The target is a PqqD family protein from Lachnospiraceae: MKRYQLRYAAGTYWLSDTNPEGSVIPRPLELNETATEIWKMLEDGKKTEEIAEIFSEGNEGQKKEIQHDIEQFIDQLRQNNIDI

The starting binder is an antibody Fv: VH: DVQLQESGPSLVKPSQTLSLTCSVTGDSVSKKIWSWIRKFPGNRLEYMGYVNIFDNTGYNPSLKSRISITRDTSKNQYYLDLNSVTTEDTATYYCANNGLQYWGQGTLVTVSA VL: DIVLTQSPATLSVTPGNSVSLSCRASQSVGTYLHWYQQKSHESPRLLIKAASTRVSGIPSRFSGSGSGTDFTLSINSVETEDFGMYFCQQSYSSPATFGGGTKLEIK

Computed backbone of the complex, before any changes:
Amino acid sequence: MKRYQLRYAAGTYWLSDTNPEGSVIPRPLELNETATEIWKMLEDGKKTEEIAEIFSEGNEGQKKEIQHDIEQFIDQLRQNNIDI
Amino acid sequence: DVQLQESGPSLVKPSQTLSLTCSVTGDSVSKKIWSWIRKFPGNRLEYMGYVNIFDNTGYNPSLKSRISITRDTSKNQYYLDLNSVTTEDTATYYCANNGLQYWGQGTLVTVSA
Amino acid sequence: DIVLTQSPATLSVTPGNSVSLSCRASQSVGTYLHWYQQKSHESPRLLIKAASTRVSGIPSRFSGSGSGTDFTLSINSVETEDFGMYFCQQSYSSPATFGGGTKLEIK
Repeated sequence: MKRYQLRYAAGTYWLSDTNPEGSVIPRPLELNETATEIWKMLEDGKKTEEIAEIFSEGNEGQKKEIQHDIEQFIDQLRQNNIDI
Repeated sequence: DVQLQESGPSLVKPSQTLSLTCSVTGDSVSKKIWSWIRKFPGNRLEYMGYVNIFDNTGYNPSLKSRISITRDTSKNQYYLDLNSVTTEDTATYYCANNGLQYWGQGTLVTVSA
Repeated sequence: DIVLTQSPATLSVTPGNSVSLSCRASQSVGTYLHWYQQKSHESPRLLIKAASTRVSGIPSRFSGSGSGTDFTLSINSVETEDFGMYFCQQSYSSPATFGGGTKLEIK
């Protein structure tokens, strides 16, 4: 039941939409290692605050800053038609 | 196990740039947030700043115009550059993970003419 | 910046006795207060995170308490390997800051 598929090819990671309406993976999005790690956590159902807590390791000031960065990453995914 | 090790010059002249490298083993620089801390003579510790997984940085305001923290994920290293040093920058410099649980052994940098 | 004031600056103790070290923050840091030990020529060692959580491998004679502005590190039955510097550190507000330290020395 995964709408989005992550795979490794050509030396990097690709995220593609398996939406049945198109029959074709319409535009795979290249993800670097960092983006791939964030994607895996989002796919596991983690909320952005939880992901930020994992990276901040108990630093409350940094948690807010990294949570903002993660939210910007999600916005970029949505601009590429990846609905999460 | 995560291990960190500082490297770089032990003596820097005033007005020059202090440049240090932290080599990380047992963990990935690209996937974590990494820090620099220094300890002055007299046992005063100062948190200098960090670089995060998006290459964004947070610097101590006391250093903001002089400090740069960068990383090279292909070498699994991150770096400290401190510009325009004075003798007041003489300290032991530590690299550490974000949680400040894993520290390098520290390197003494003396700023002297 | 949040200022952390540690007291006393020096604490002399006979091994076997218990001590308490104080850290006071200039404003509330919640429970985002951590304790470190640093012996001569060594890197800091994290003892207690989040005010009261002992890090794995730290002896049970170390304990932390407090929240907000007043924090205490307690060492029950001090051993000879416990002598050295102790620092508190807050991670609530950027920049992170350290206290000035308490030196624990043999009486």

The site is an acidic surface where helices carrying target E33, E37, E65 and D69 surround a hydrophobic patch of I38, F55, I66, I70 and F73. Beside it runs the target's E57–N59 loop. Numbering is sequential along each chain and follows no antibody scheme.

All structures here are predicted, and every binding outcome is computed from them rather than measured. Each candidate is built from, and compared with, the best so far: the working design.

## Heavy-chain F54R

What does heavy-chain F54R do in CDR-H2?

Prediction: Binding is expected to weaken. The phenylalanine rests against target T34, I66, D69, I70 and F73, whereas the arginine candidate cannot be placed reliably. A charged group probably suits this mostly nonpolar pocket poorly, even with an acid nearby.

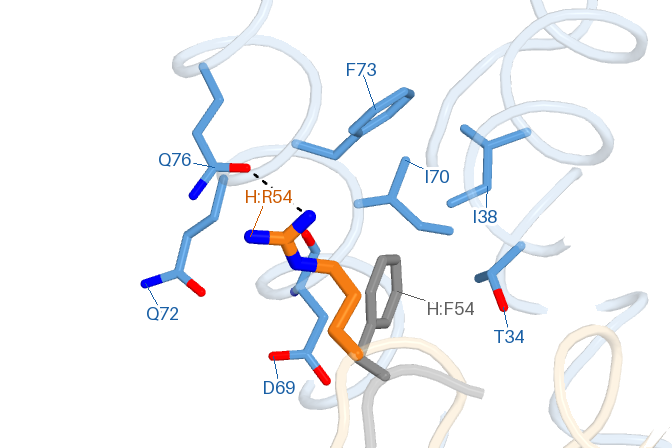
Heavy-chain F54R, with the old side chain gray, the new one orange, and target residues including D69, I70 and F73 blue. Only one of the repeated predictions is pictured each time, with dashes for its possible hydrogen bonds; a bond that most other predictions lack is treated as absent in the text.

## Heavy-chain N52Y

How does a larger CDR-H2 residue, heavy-chain N52Y, fare?

Prediction: The substitution is predicted to impair binding. Asparagine touches target I66 and hydrogen-bonds to D69. Tyrosine may be too bulky for that space, though no dependable model of its complex emerges.

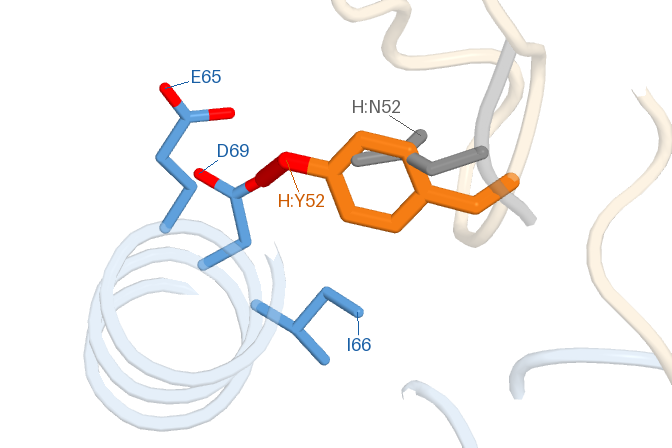
Heavy-chain N52Y beside target E65, I66 and D69.

## Heavy-chain Y50W/light-chain S91D

What if heavy-chain Y50W/light-chain S91D alters CDR-H2 and CDR-L3 together?

Prediction: The pair is expected to reduce affinity. The tyrosine lies against target Q62 and hydrogen-bonds to E65, while the serine bonds to the backbone of target G58. The new arrangement is uncertain. Tryptophan's missing hydroxyl or aspartate's charge near an acidic loop could each be responsible.

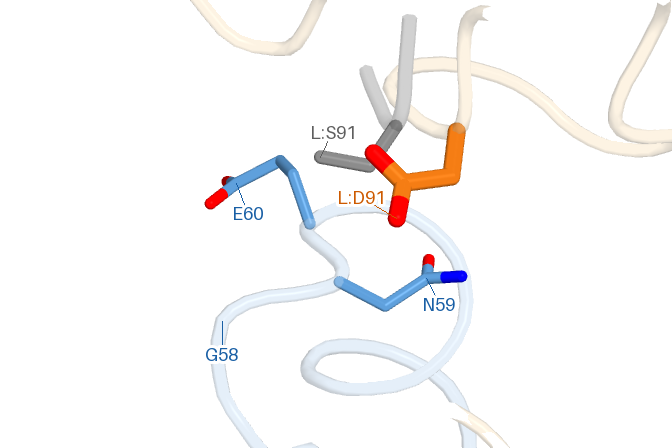
Light-chain S91D beside target G58, N59 and E60.

## Heavy-chain Y50T/N56L

Does heavy-chain Y50T/N56L suit CDR-H2?

Prediction: Modelled binding is weaker, and the complex is too uncertain to interpret. The original side chains hydrogen-bond to target E65 and D69, respectively. Threonine probably lacks the reach and leucine has no side-chain donor, but their effects cannot be separated.

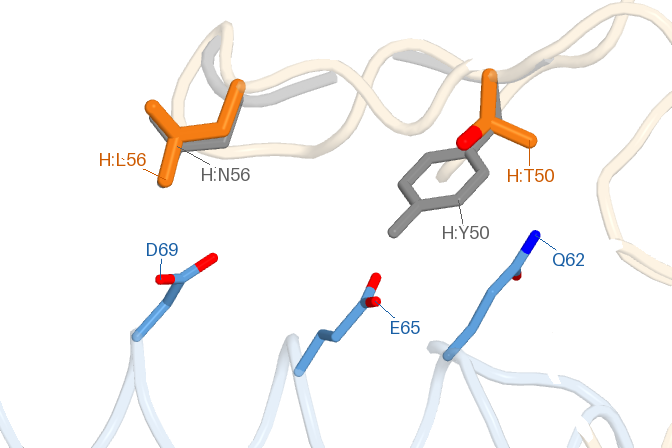
Heavy-chain Y50T/N56L overlaid on the working design's pose, near target Q62, E65 and D69.

## Heavy-chain F54D

What follows from introducing an acid with heavy-chain F54D?

Prediction: Affinity is expected to fall. No trustworthy binding geometry emerges, but aspartate would leave the ring's pocket underfilled and bring negative charge near target D69. Both charges fare poorly here, which suggests a need for nonpolar bulk.

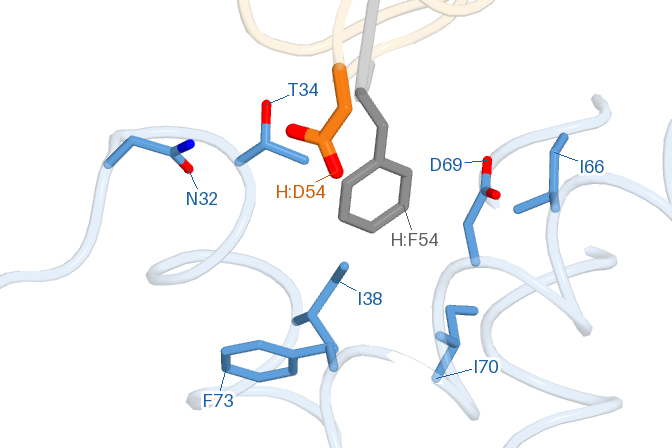
Heavy-chain F54D among target residues including I66, D69, I70 and F73.

## Heavy-chain N98T

How much does heavy-chain N98T matter in CDR-H3?

Prediction: Computed binding is far stronger, and this becomes the working design. Asparagine hydrogen-bonds to target Q62 and the S56 backbone. Threonine keeps the Q62 bond and nestles against S56, E57 and Q62, while heavy-chain K32 gains a salt bridge to target E57. The branched side chain plausibly fits more snugly while still offering a polar group.

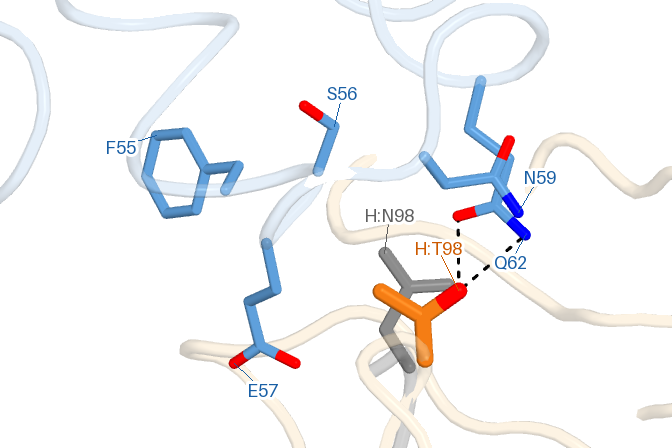
Heavy-chain N98T beside target S56, E57 and Q62.

## Heavy-chain F54L

Can one hydrophobic residue replace another in heavy-chain F54L?

Prediction: This is expected to reduce affinity greatly. Leucine retains the working design's contacts with target T34, I38, D69 and I70 but loses I66 and F73. New contacts from heavy-chain N56 and R71 do not compensate. The pocket appears to need the ring's size and shape as well as its hydrophobicity.

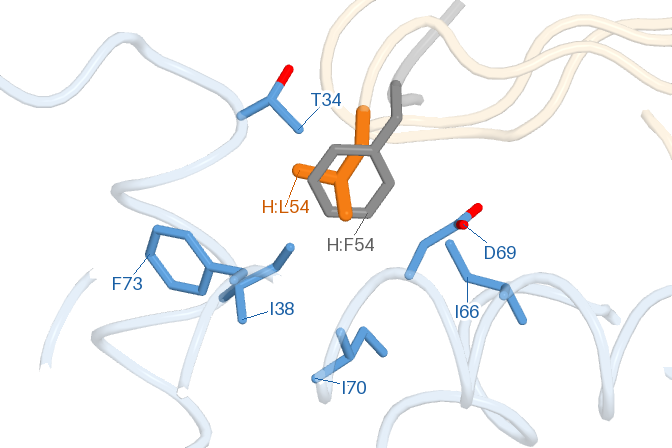
Heavy-chain F54L among target T34, I38, I66, D69, I70 and F73.

## Heavy-chain K31Y

What happens when heavy-chain K31Y puts a ring in CDR-H1?

Prediction: Predicted binding is weaker. In the working design, lysine forms salt bridges with target E33 and E37. Tyrosine still touches both but cannot pair with their charges, which likely explains the loss.

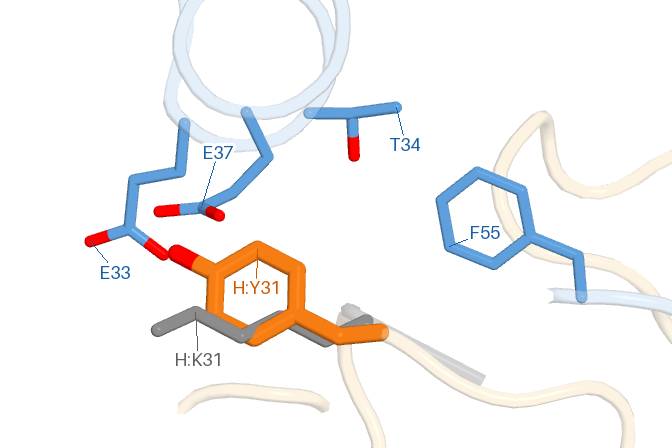
Heavy-chain K31Y near target E33 and E37.

## Heavy-chain K32R/light-chain S91N

Do the conservative substitutions heavy-chain K32R/light-chain S91N make a difference?

Prediction: Together they are predicted to improve binding, and both carry forward. In CDR-H1, arginine preserves the salt bridge to target E57. In CDR-L3, asparagine keeps serine's contacts with target G58, N59 and E60 and adds a backbone-to-backbone hydrogen bond with G61. The loop may be held more closely, but neither substitution can be credited alone.

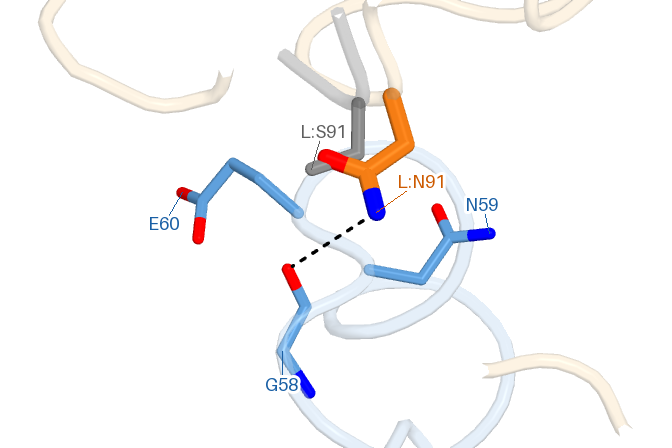
Light-chain S91N alongside target G58, N59 and E60.

## Light-chain P95I

What comes of replacing a CDR-L3 proline through light-chain P95I?

Prediction: The substitution is expected to enhance affinity and joins the working design. Neither residue makes lasting contact with the target. However, neighbouring light-chain S94 gains a backbone hydrogen bond to target N59 and contact with G61, while some other contacts lapse, including the bond from light-chain N91 to target G61. Removing proline's constraint may let CDR-L3 settle differently.

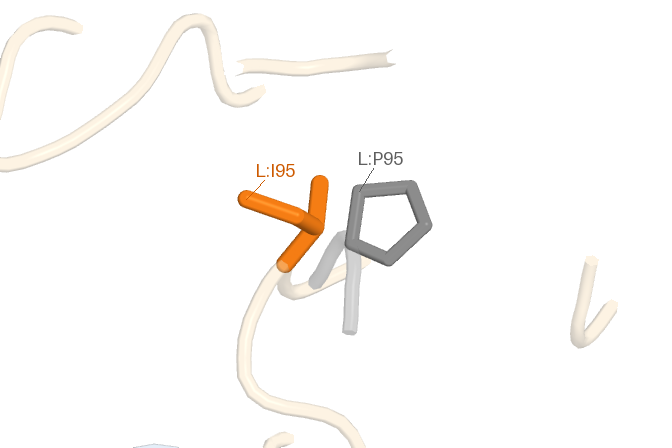
Light-chain P95I, with no target residue near enough to draw.

## Heavy-chain F54T/light-chain S94H

Which way does heavy-chain F54T/light-chain S94H move binding?

Prediction: The pair is predicted to impair it. Threonine hydrogen-bonds to target D69 but gives up I38, I66, I70 and F73. In CDR-L3, histidine loses serine's bonds to target N59 and E65. The vacated pocket is a likely cause, though both changes may contribute.

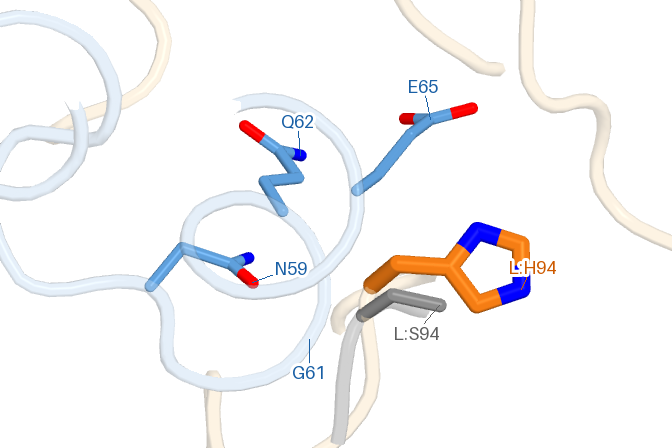
Light-chain S94H near target N59, G61, Q62 and E65.

## Heavy-chain Y50N

How does a smaller polar residue, heavy-chain Y50N, compare?

Prediction: Modelled binding is weaker. Asparagine hydrogen-bonds to target Q62, replacing tyrosine's packing there and its bond to E65. Tyrosine seems useful because its ring covers one residue while carrying a hydroxyl out to another.

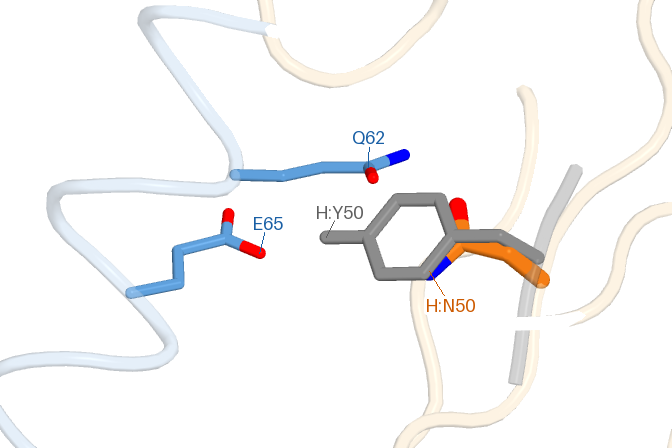
Heavy-chain Y50N beside target Q62 and E65.

## Light-chain N91Y/S94L

What does added bulk from light-chain N91Y/S94L do in CDR-L3?

Prediction: A large drop in affinity is expected. Tyrosine leans on target G58 instead of bonding to its backbone, and leucine touches target E65 without serine's hydrogen bond. A backbone bond to target N59 shifts from light-chain position 94 to 91. Extra packing apparently cannot replace the polar contacts, though each substitution's share is unknown.

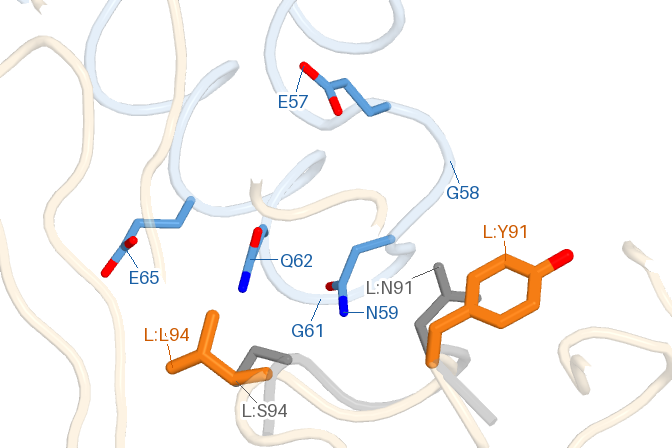
Light-chain N91Y/S94L near target G58, N59, G61, Q62 and E65.

## Light-chain S94Y

And what of light-chain S94Y on its own?

Prediction: Predicted binding is weaker. Tyrosine keeps the contacts with target G61 and Q62 but loses the hydrogen bonds to N59 and E65. Histidine and leucine lose the same bonds at this position, suggesting that serine's small size and hydroxyl work together.

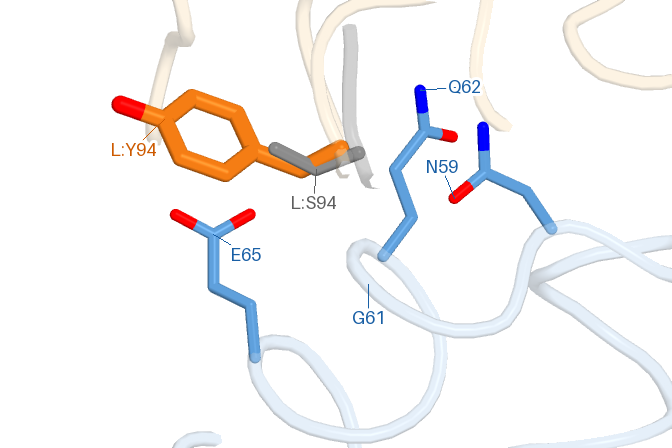
Light-chain S94Y beside target N59, G61, Q62 and E65.

## Heavy-chain T98G

How does CDR-H3 respond when heavy-chain T98G removes a side chain?

Prediction: The change is expected to reduce affinity. Glycine only grazes target E57, giving up threonine's packing and its bond to target Q62. Heavy-chain R32 and I33 gain contacts, but heavy-chain N52, I53 and F54 all lose touch with target I66. Threonine may therefore help seat CDR-H2 as well.

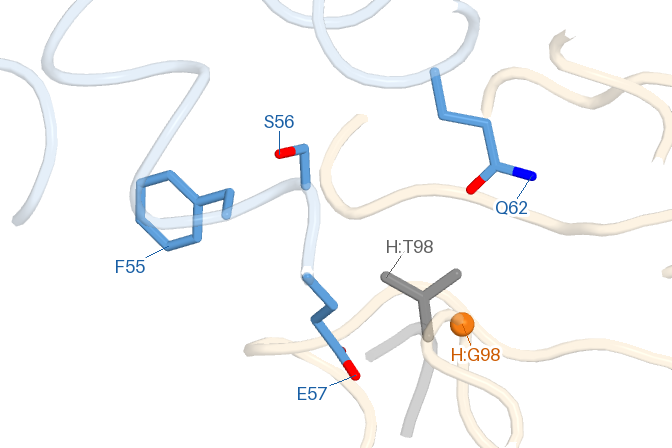
Heavy-chain T98G near target F55, S56, E57 and Q62.

## Heavy-chain S30L

What is the effect of heavy-chain S30L in CDR-H1?

Prediction: Computed binding is essentially unchanged, and the working design keeps serine. Leucine loses the hydrogen bonds to target E33 and T34 but lies against E33 and E37, while heavy-chain I53 gains contact with target I38. These changes may roughly cancel.

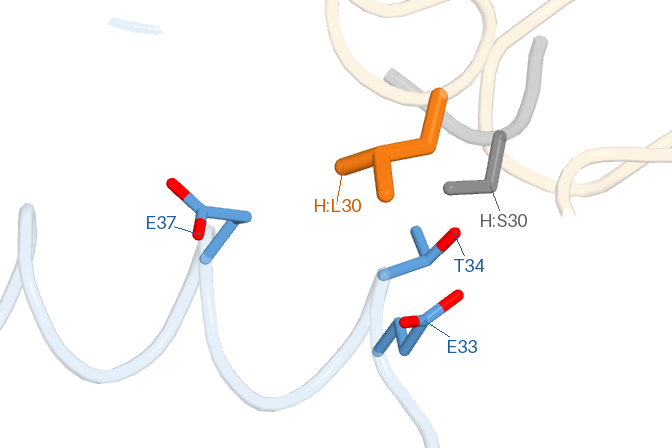
Heavy-chain S30L beside target E33, T34 and E37.

## What the target asks of a binder

The best design combines heavy-chain K32R/N98T with light-chain S91N/P95I, and its predicted binding is far stronger than the starting design's. Its sequence is: VH: DVQLQESGPSLVKPSQTLSLTCSVTGDSVSKRIWSWIRKFPGNRLEYMGYVNIFDNTGYNPSLKSRISITRDTSKNQYYLDLNSVTTEDTATYYCANTGLQYWGQGTLVTVSA VL: DIVLTQSPATLSVTPGNSVSLSCRASQSVGTYLHWYQQKSHESPRLLIKAASTRVSGIPSRFSGSGSGTDFTLSINSVETEDFGMYFCQQNYSSIATFGGGTKLEIK

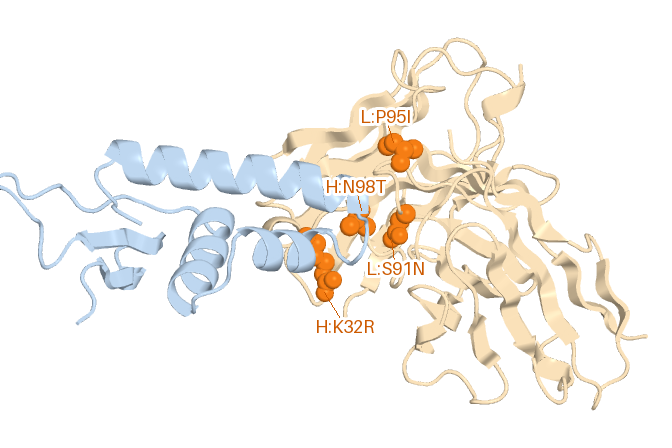
The final complex, with the target pale blue, the binder pale orange, and side chains that differ from the start as orange spheres.

At the hydrophobic patch, the predictions favor the aromatic ring of heavy-chain F54, flanked by compact hydrogen-bonding residues, N52 and N56, facing target D69. Toward the other acids, they favor positive charge at heavy-chain 31, and either lysine or arginine at heavy-chain 32 pairs with target E57.

Along target S56 to E65, they favor polar groups of fitting size: branched threonine at heavy-chain 98, long-reaching tyrosine at heavy-chain 50, serine at light-chain 94 and a small neutral residue such as asparagine at light-chain 91. Isoleucine is preferred to proline at light-chain 95, apparently through its effect on neighbours.

The changes to avoid, on these predictions, are shrinking or charging heavy-chain 54, stripping the side chain from heavy-chain 98, and putting bulky residues at heavy-chain 52 or light-chain 94.